# Designing a minibinder for a SprT-like domain-containing protein

The target is a SprT-like domain-containing protein from a marine sediment metagenome.

Target sequence: MKLTKEQKWLRTIRWLRRNFPSNLPTRIRSERMKDCGDTTYFEKMENFRICIRKSQSLDSKLDTLLHEYAHYLTWFGAESEIKDHGSEWGITYAKIYRTFLEWDFGRSK

Starting binder: MSEKQLKDIEIYLKVVLEVLIEIIESLITKSSSGKDKKTEEHILEDIVFVVDQLESILSILKQ

Predicted structure:
Amino acid sequence: MKLTKEQKWLRTIRWLRRNFPSNLPTRIRSERMKDCGDTTYFEKMENFRICIRKSQSLDSKLDTLLHEYAHYLTWFGAESEIKDHGSEWGITYAKIYRTFLEWDFGRSK
Amino acid sequence: MSEKQLKDIEIYLKVVLEVLIEIIESLITKSSSGKDKKTEEHILEDIVFVVDQLESILSILKQ
């Protein structure tokens, strides 16, 4: 079965939240924007927003989403317990990316 | 530590309510926004957010 680009985008978002949950919620939107993606924390509402530039290929949007999701997951990491701020992001991104490839490959079989 | 769990649920519910309000406003004003596909994409992304947060709340309550 062949998924549309929108279906794959939305299903990846659901997969991310189910497999890599966080204590604080994040919205995820495709937007018209200059950068490929960004992650913002809103202190007043205690939630995040991940925006991914709409004008990218699906593969680029998905790669950027995984990148920004790792920032979301590690946003407070260094301030809570971890001394190595950059390493935490890198380890998290690698874990997300590897797991995503396994999930995506399994579906196409 | 059930106090922390209740606080987490409150935060999730507050954001879910705000997003549901945005979905309703988008549906009311979609013809004025001028683009059906872009509005539909944002509505779907918001609905997915709502469903995912409700699932997270249920997971917390399962503990």
């Amino acid at each position: 079965m062949k998924l549309t680009k929108e279906q794959k985008w939305l299903r990846t978002i659901r997969w991310l939240r189910r497999n890599f949950p966080s204590n604080l919620p994040t919205r995820i939107r495709s937007e018209r924007m200059k950068d490929c993606g960004d992650t913002t924390y809103f202190e007043k509402m205690e939630n995040f927003r991940i925006c991914i530039r709409k004008s990218q290929s699906l593969d680029s949007k998905l790669d950027t989403l995984l990148h920004e999701y790792a920032h979301y997951l590690t946003w407070f990491g260094a301030e809570s317990e971890i001394k190595d701020h950059g390493s935490e992001w890198g380890i998290t991104y690698a874990k997300i990316y590897r797991t995503f490839l396994e999930w995506d490959f399994g579906r196409s079989k | 530590m059930s106090e922390k769990q209740l606080k987490d649920i409150e935060i999730y519910l507050k954001v879910v309510l705000e997003v549901l309000i945005e979905i309703i406003e988008s549906l009311i004003t979609k013809s004025s926004s001028g683009k059906d596909k872009k509005t539909e994409e944002h509505i779907l992304e918001d609905i997915v957010f709502v469903v995912d947060q409700l699932e997270s709340i249920l997971s917390i309550l399962k503990q």

All structures and binding outcomes here are computer predictions, not measurements.

## Helix 1, the connecting loop and binder D46

What happens when the starting binder takes D8E in helix 1 and K38Q in the loop? The predicted effect is positive, and this variant becomes the parent, the design on which further edits are made. D8 has no steady contact, while the longer E8 just reaches target N23. K38 only grazes target K54, whereas Q38 hydrogen-bonds to it and to the backbone of target S30. Removing a positive charge beside a lysine may help, but neither edit is tested alone.

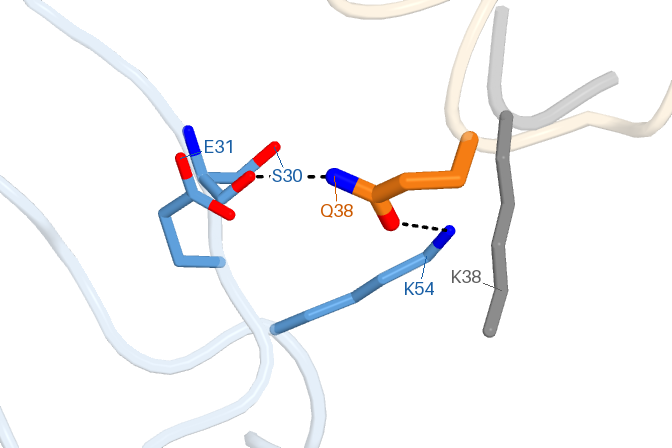
K38Q near target S30, E31 and K54, with the old side chain in gray, the new one in orange and target residues in blue. Throughout, dashed lines are the polar contacts of just the one model drawn; some don't hold up in repeat predictions, and the text doesn't count them.

How does K14R, in helix 1, affect the complex? Predicted binding is essentially unchanged, and the parent stays. The lysine brushes target M45, while the arginine forms a salt bridge with target E46. An exposed ion pair may gain little over contact with water.

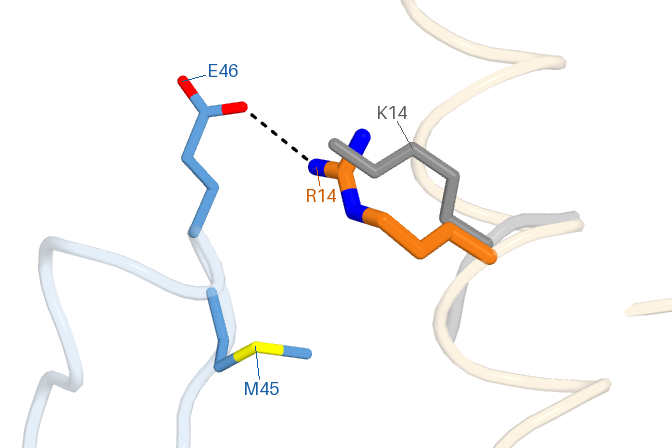
K14R beside target M45 and E46.

What about K4A in helix 1 together with D46G in helix 2? The variant scores below the parent and is dropped. It has no reliable modelled pose. Binder K4 has no steady contact to lose, but D46 forms salt bridges with target R27 and R29. Glycine removes that charge and tends to loosen helices, making D46G the likelier cause.

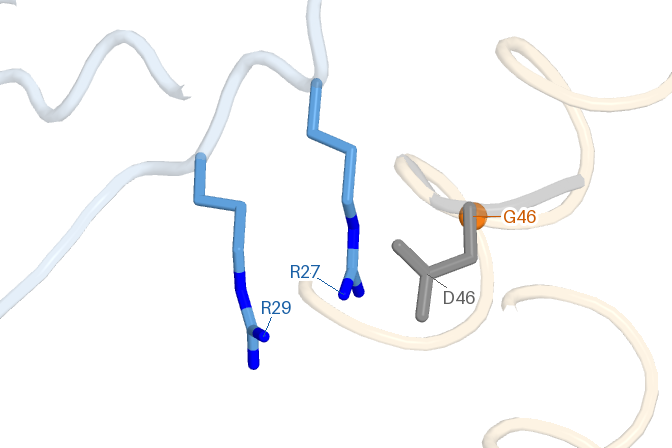
D46G with target R27 and R29.

What does the larger side chain of V15L do in helix 1? It is predicted to be tolerated, without a gain, so valine stays. Leucine rests against target P25 and N47 just as valine does, while binder I11 and Y12 lose their packing on target L24.

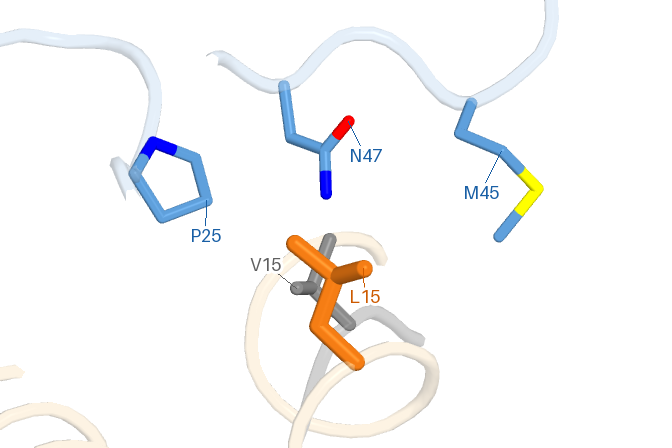
V15L among target P25, M45 and N47.

## Helix 2 and its surroundings

How does E45N fare in helix 2? Predicted binding is much weaker, and the edit is discarded. Binder E45 lies against target R29 and hydrogen-bonds to target W9 and S30, including the serine's backbone. Asparagine is shorter and neutral, so it probably cannot sustain this network, and the variant cannot be placed with confidence.

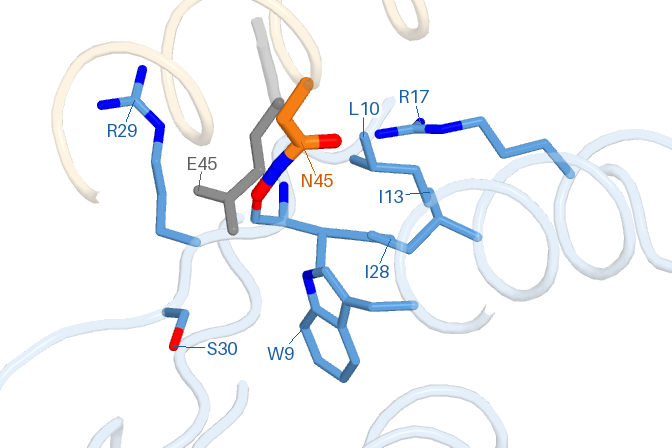
E45N with target W9, R29, S30 and nearby residues.

And E45D, which shortens the side chain but keeps its charge? This is also predicted to be severely damaging, and the parent stands. Again no dependable pose emerges. Charge alone appears insufficient: the carboxylate probably needs glutamate's length to reach target W9 and S30.

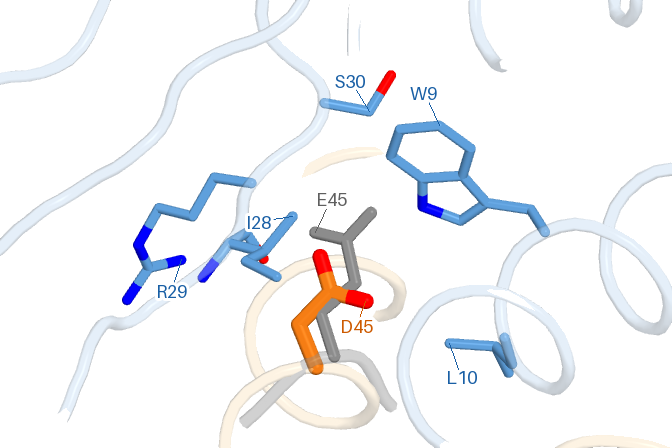
E45D with target W9, L10, I28, R29 and S30.

What follows from D46P in the same helix? It is predicted to destabilize the complex greatly and is not kept. The binding pose becomes uncertain. Like glycine, proline cannot pair with target R27 and R29. It also lacks the backbone NH used in helical hydrogen bonding, so it may distort the helix that carries the neighbouring contacts.

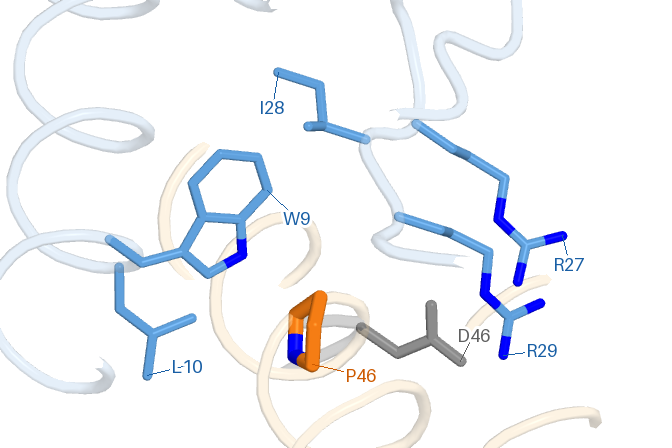
D46P, laid onto the parent's pose, near target R27, I28 and R29.

What comes of pairing K7R in helix 1 with V51I in helix 2? The variant scores about level with the parent, and neither edit is retained. Binder R7 makes a salt bridge to target E46, where K7 has no steady contact. I51, like V51, only skims target R14. As with K14R, a new pairing with target E46 brings no evident benefit.

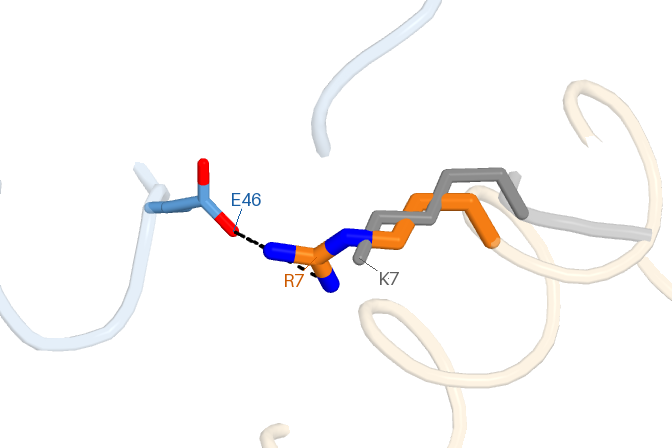
K7R beside target E46.

How does helix 2 respond to F49D and E55R together? The predicted effect is strongly negative, so both are discarded. No trustworthy pose is found. In the parent, F49 packs against target R17, P25, T26 and R27, a broad surface that a small, charged aspartate would cover poorly. Binder E55 forms salt bridges with target R14 and R18, which would be expected to repel an arginine. Either edit, or both, could be responsible.

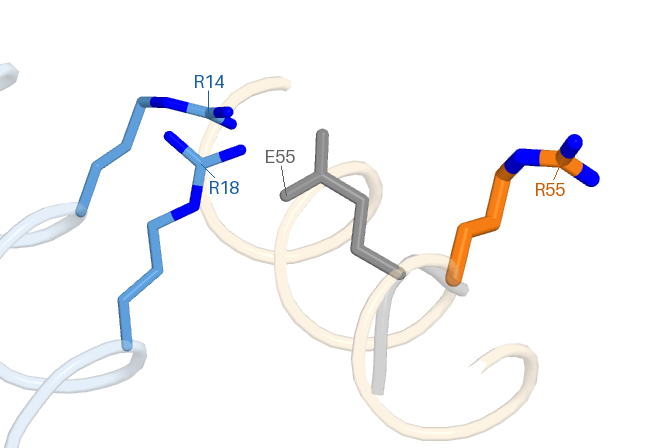
E55R, laid onto the parent's pose, with target R14 and R18.

What does H42Q do near the start of helix 2? It is predicted to be advantageous and joins the parent. Glutamine keeps histidine's packing on target R29 and its hydrogen bonds to R29 and the S30 backbone, but gives up the one to target E31. Binder E45 gains packing on target S30, while V48 loses it on target L10. A flexible amide may suit this polar strand better than a ring, though the contacts offer no clear explanation.

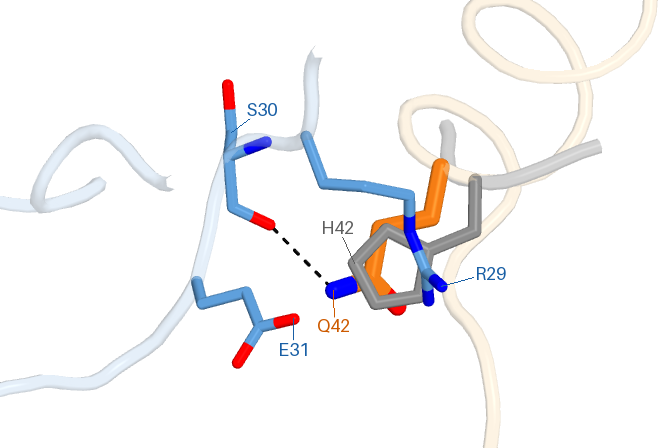
H42Q alongside target R29, S30 and E31.

## Near target S22 and S30

What happens with Y12R in helix 1? Predicted binding is much stronger, and the variant becomes the parent. Arginine keeps tyrosine's hydrogen bond to the backbone of target S22 but not its packing on target P25. Binder E8 now settles against target N23, while V15 leaves P25 and Q42 loses its hydrogen bond to target R29. Arginine is a good donor to exposed backbone carbonyls, which may suit this loop, but the contacts do not account for so large a gain.

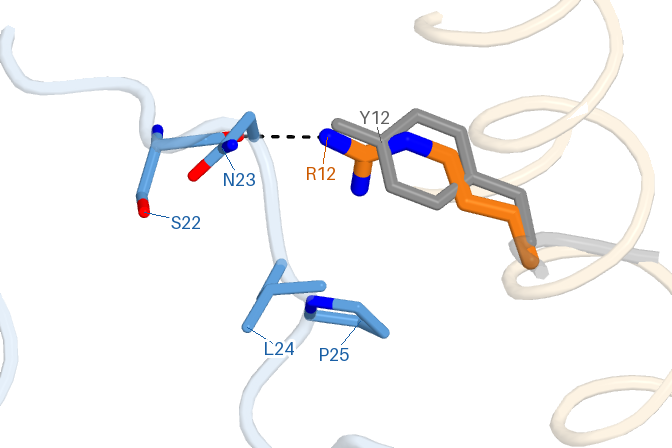
Y12R beside target S22, N23, L24 and P25.

What about E45Q, which keeps glutamate's length and removes its charge? It scores below the parent, so glutamate stays. Q45 still hydrogen-bonds to target W9 and now packs on target L10, but loses its contacts with target R29 and S30. Binder E41 also loses its hydrogen bond to target S30 and its salt bridge to target K61, and ends up near the like-charged target E6. Together with E45N and E45D, this suggests that the site needs both length and charge.

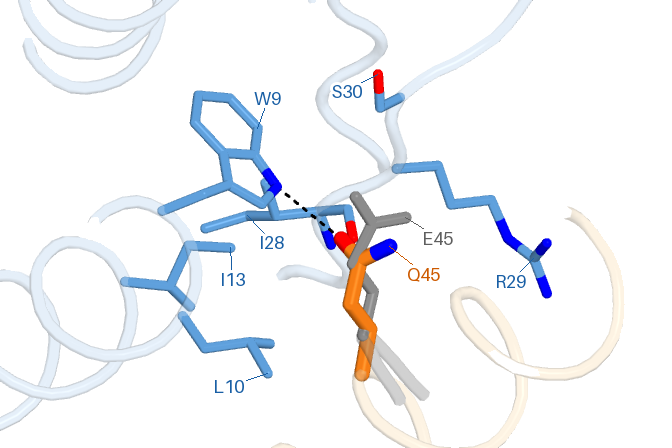
E45Q among target W9, L10, R29, S30 and their neighbours.

## Along both helices

How does K14R behave in the present parent? Once again the predicted effect is neutral, and lysine remains. Arginine turns a glancing contact with target M45 into packing and adds a salt bridge to target E46, but these apparently count for little.

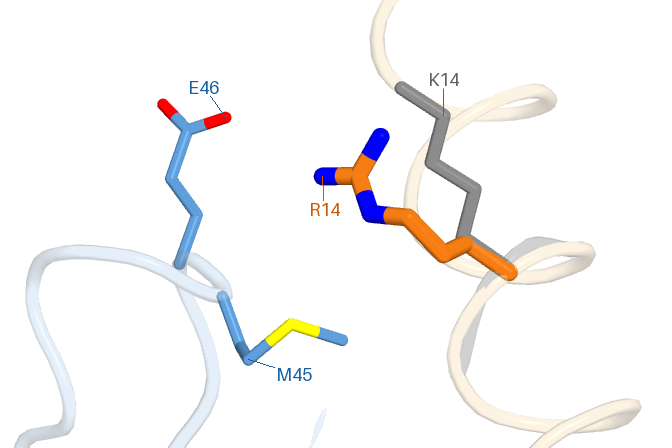
K14R with target M45 and E46.

What does the charge reversal K4D do at the start of helix 1? Predicted binding hardly changes, and the edit is not adopted. Neither side chain makes steady contact with the target. This tolerance supports the inference that D46G, rather than K4A, causes the loss when those edits are combined.

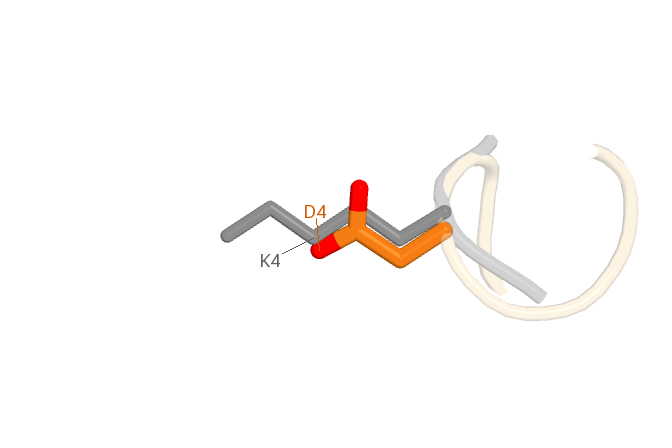
K4D, with no target residue close enough to be drawn.

And the conservative pair E40D and L58I in helix 2? They are predicted to be tolerated, with no advantage, leaving the parent as it is. Neither position engages the target steadily before or after, which probably explains the indifference.

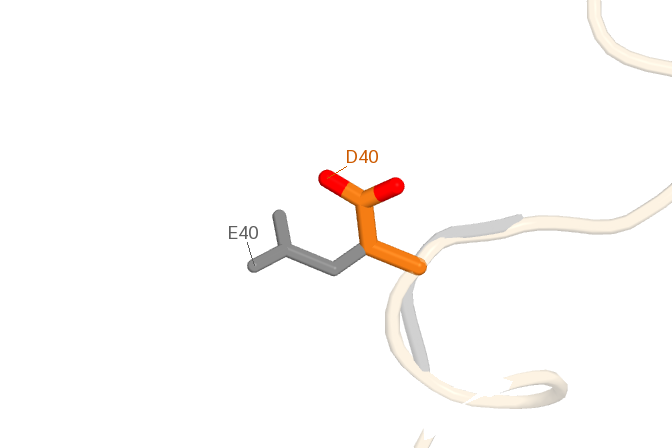
E40D, with no target residue near enough to show.

What does V51I do on its own? It scores on a par with the parent and is set aside. Despite its extra carbon, isoleucine has only the same faint contact with target R14. Binder Q42 regains its hydrogen bond to target R29, to no apparent effect.

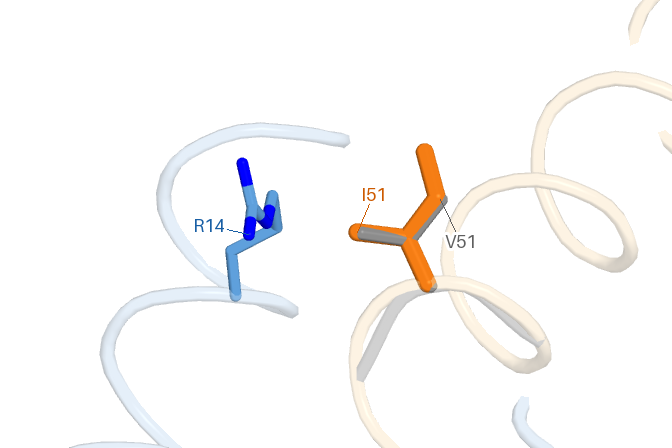
V51I next to target R14.

How does I11S fare in helix 1? It is predicted to destabilize the complex, so isoleucine is kept. I11 packs against target P25 and E46, whereas the small, polar serine makes no steady contact. Binder K7, E8 and V15 also lose their respective contacts with target E46, N23 and N47. New contacts from binder Q42 to target R29 and from D52 to target R14 do not compensate. Isoleucine's bulk probably helps seat helix 1.

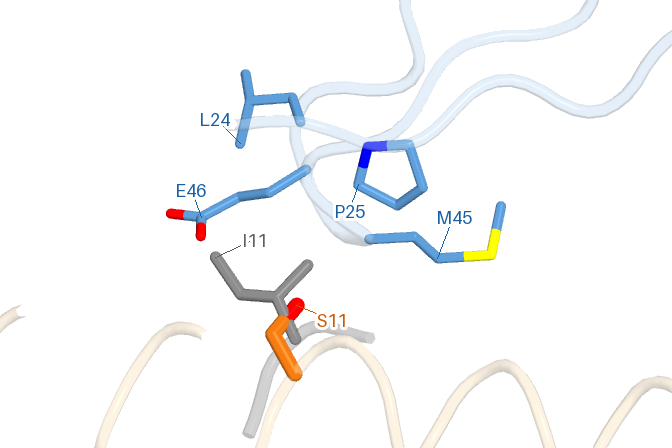
I11S with target L24, P25, M45 and E46.

## What this target wants from a binder

The best design carries D8E, Y12R, K38Q and H42Q. It scores far above the starting binder, and its interface is predicted with confidence.

Final binder: MSEKQLKEIEIRLKVVLEVLIEIIESLITKSSSGKDKQTEEQILEDIVFVVDQLESILSILKQ

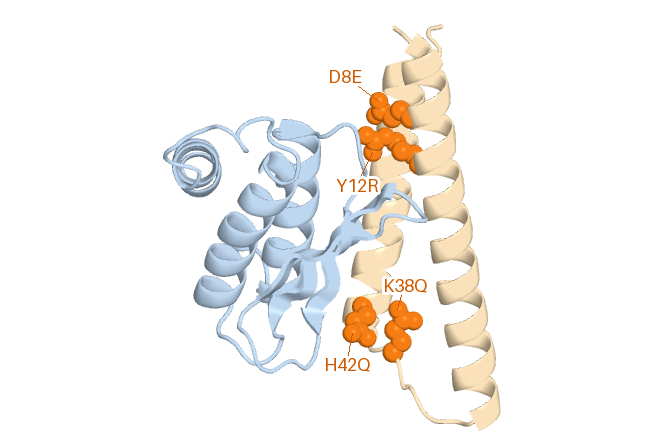
The final complex, with the target in pale blue, the binder in pale orange and side chains that differ from the start as orange spheres.

The predictions favor an acidic helix 2 against this arginine-rich surface. The clearest preference is for glutamate at binder position 45, hydrogen-bonding to target W9 and S30. Binder D46 pairs with target R27 and R29, and F49 supplies a large hydrophobic side chain beside target P25, although it is only edited alongside E55. Glutamine is favored over histidine at position 42. In the final model, binder E41 also pairs with target K61, D52 with R14 and R17, and E55 with R14.

On helix 1, the predictions favor arginine at position 12, by the backbone of target S22, and a bulky hydrophobic residue at position 11, against target P25. Valine or leucine serves at position 15, and binder E22 pairs with target R27. E8 and Q38 are favored as a pair, though Q38 keeps no steady contact in the final model.

Changes to avoid, on these predictions, are shortening or neutralizing binder E45, putting proline or probably glycine at position 46, replacing I11 with serine, and combining F49D with E55R. Extra salt bridges to target E46, and the edits tried at peripheral binder positions 4, 40, 51 and 58, offer no predicted gain.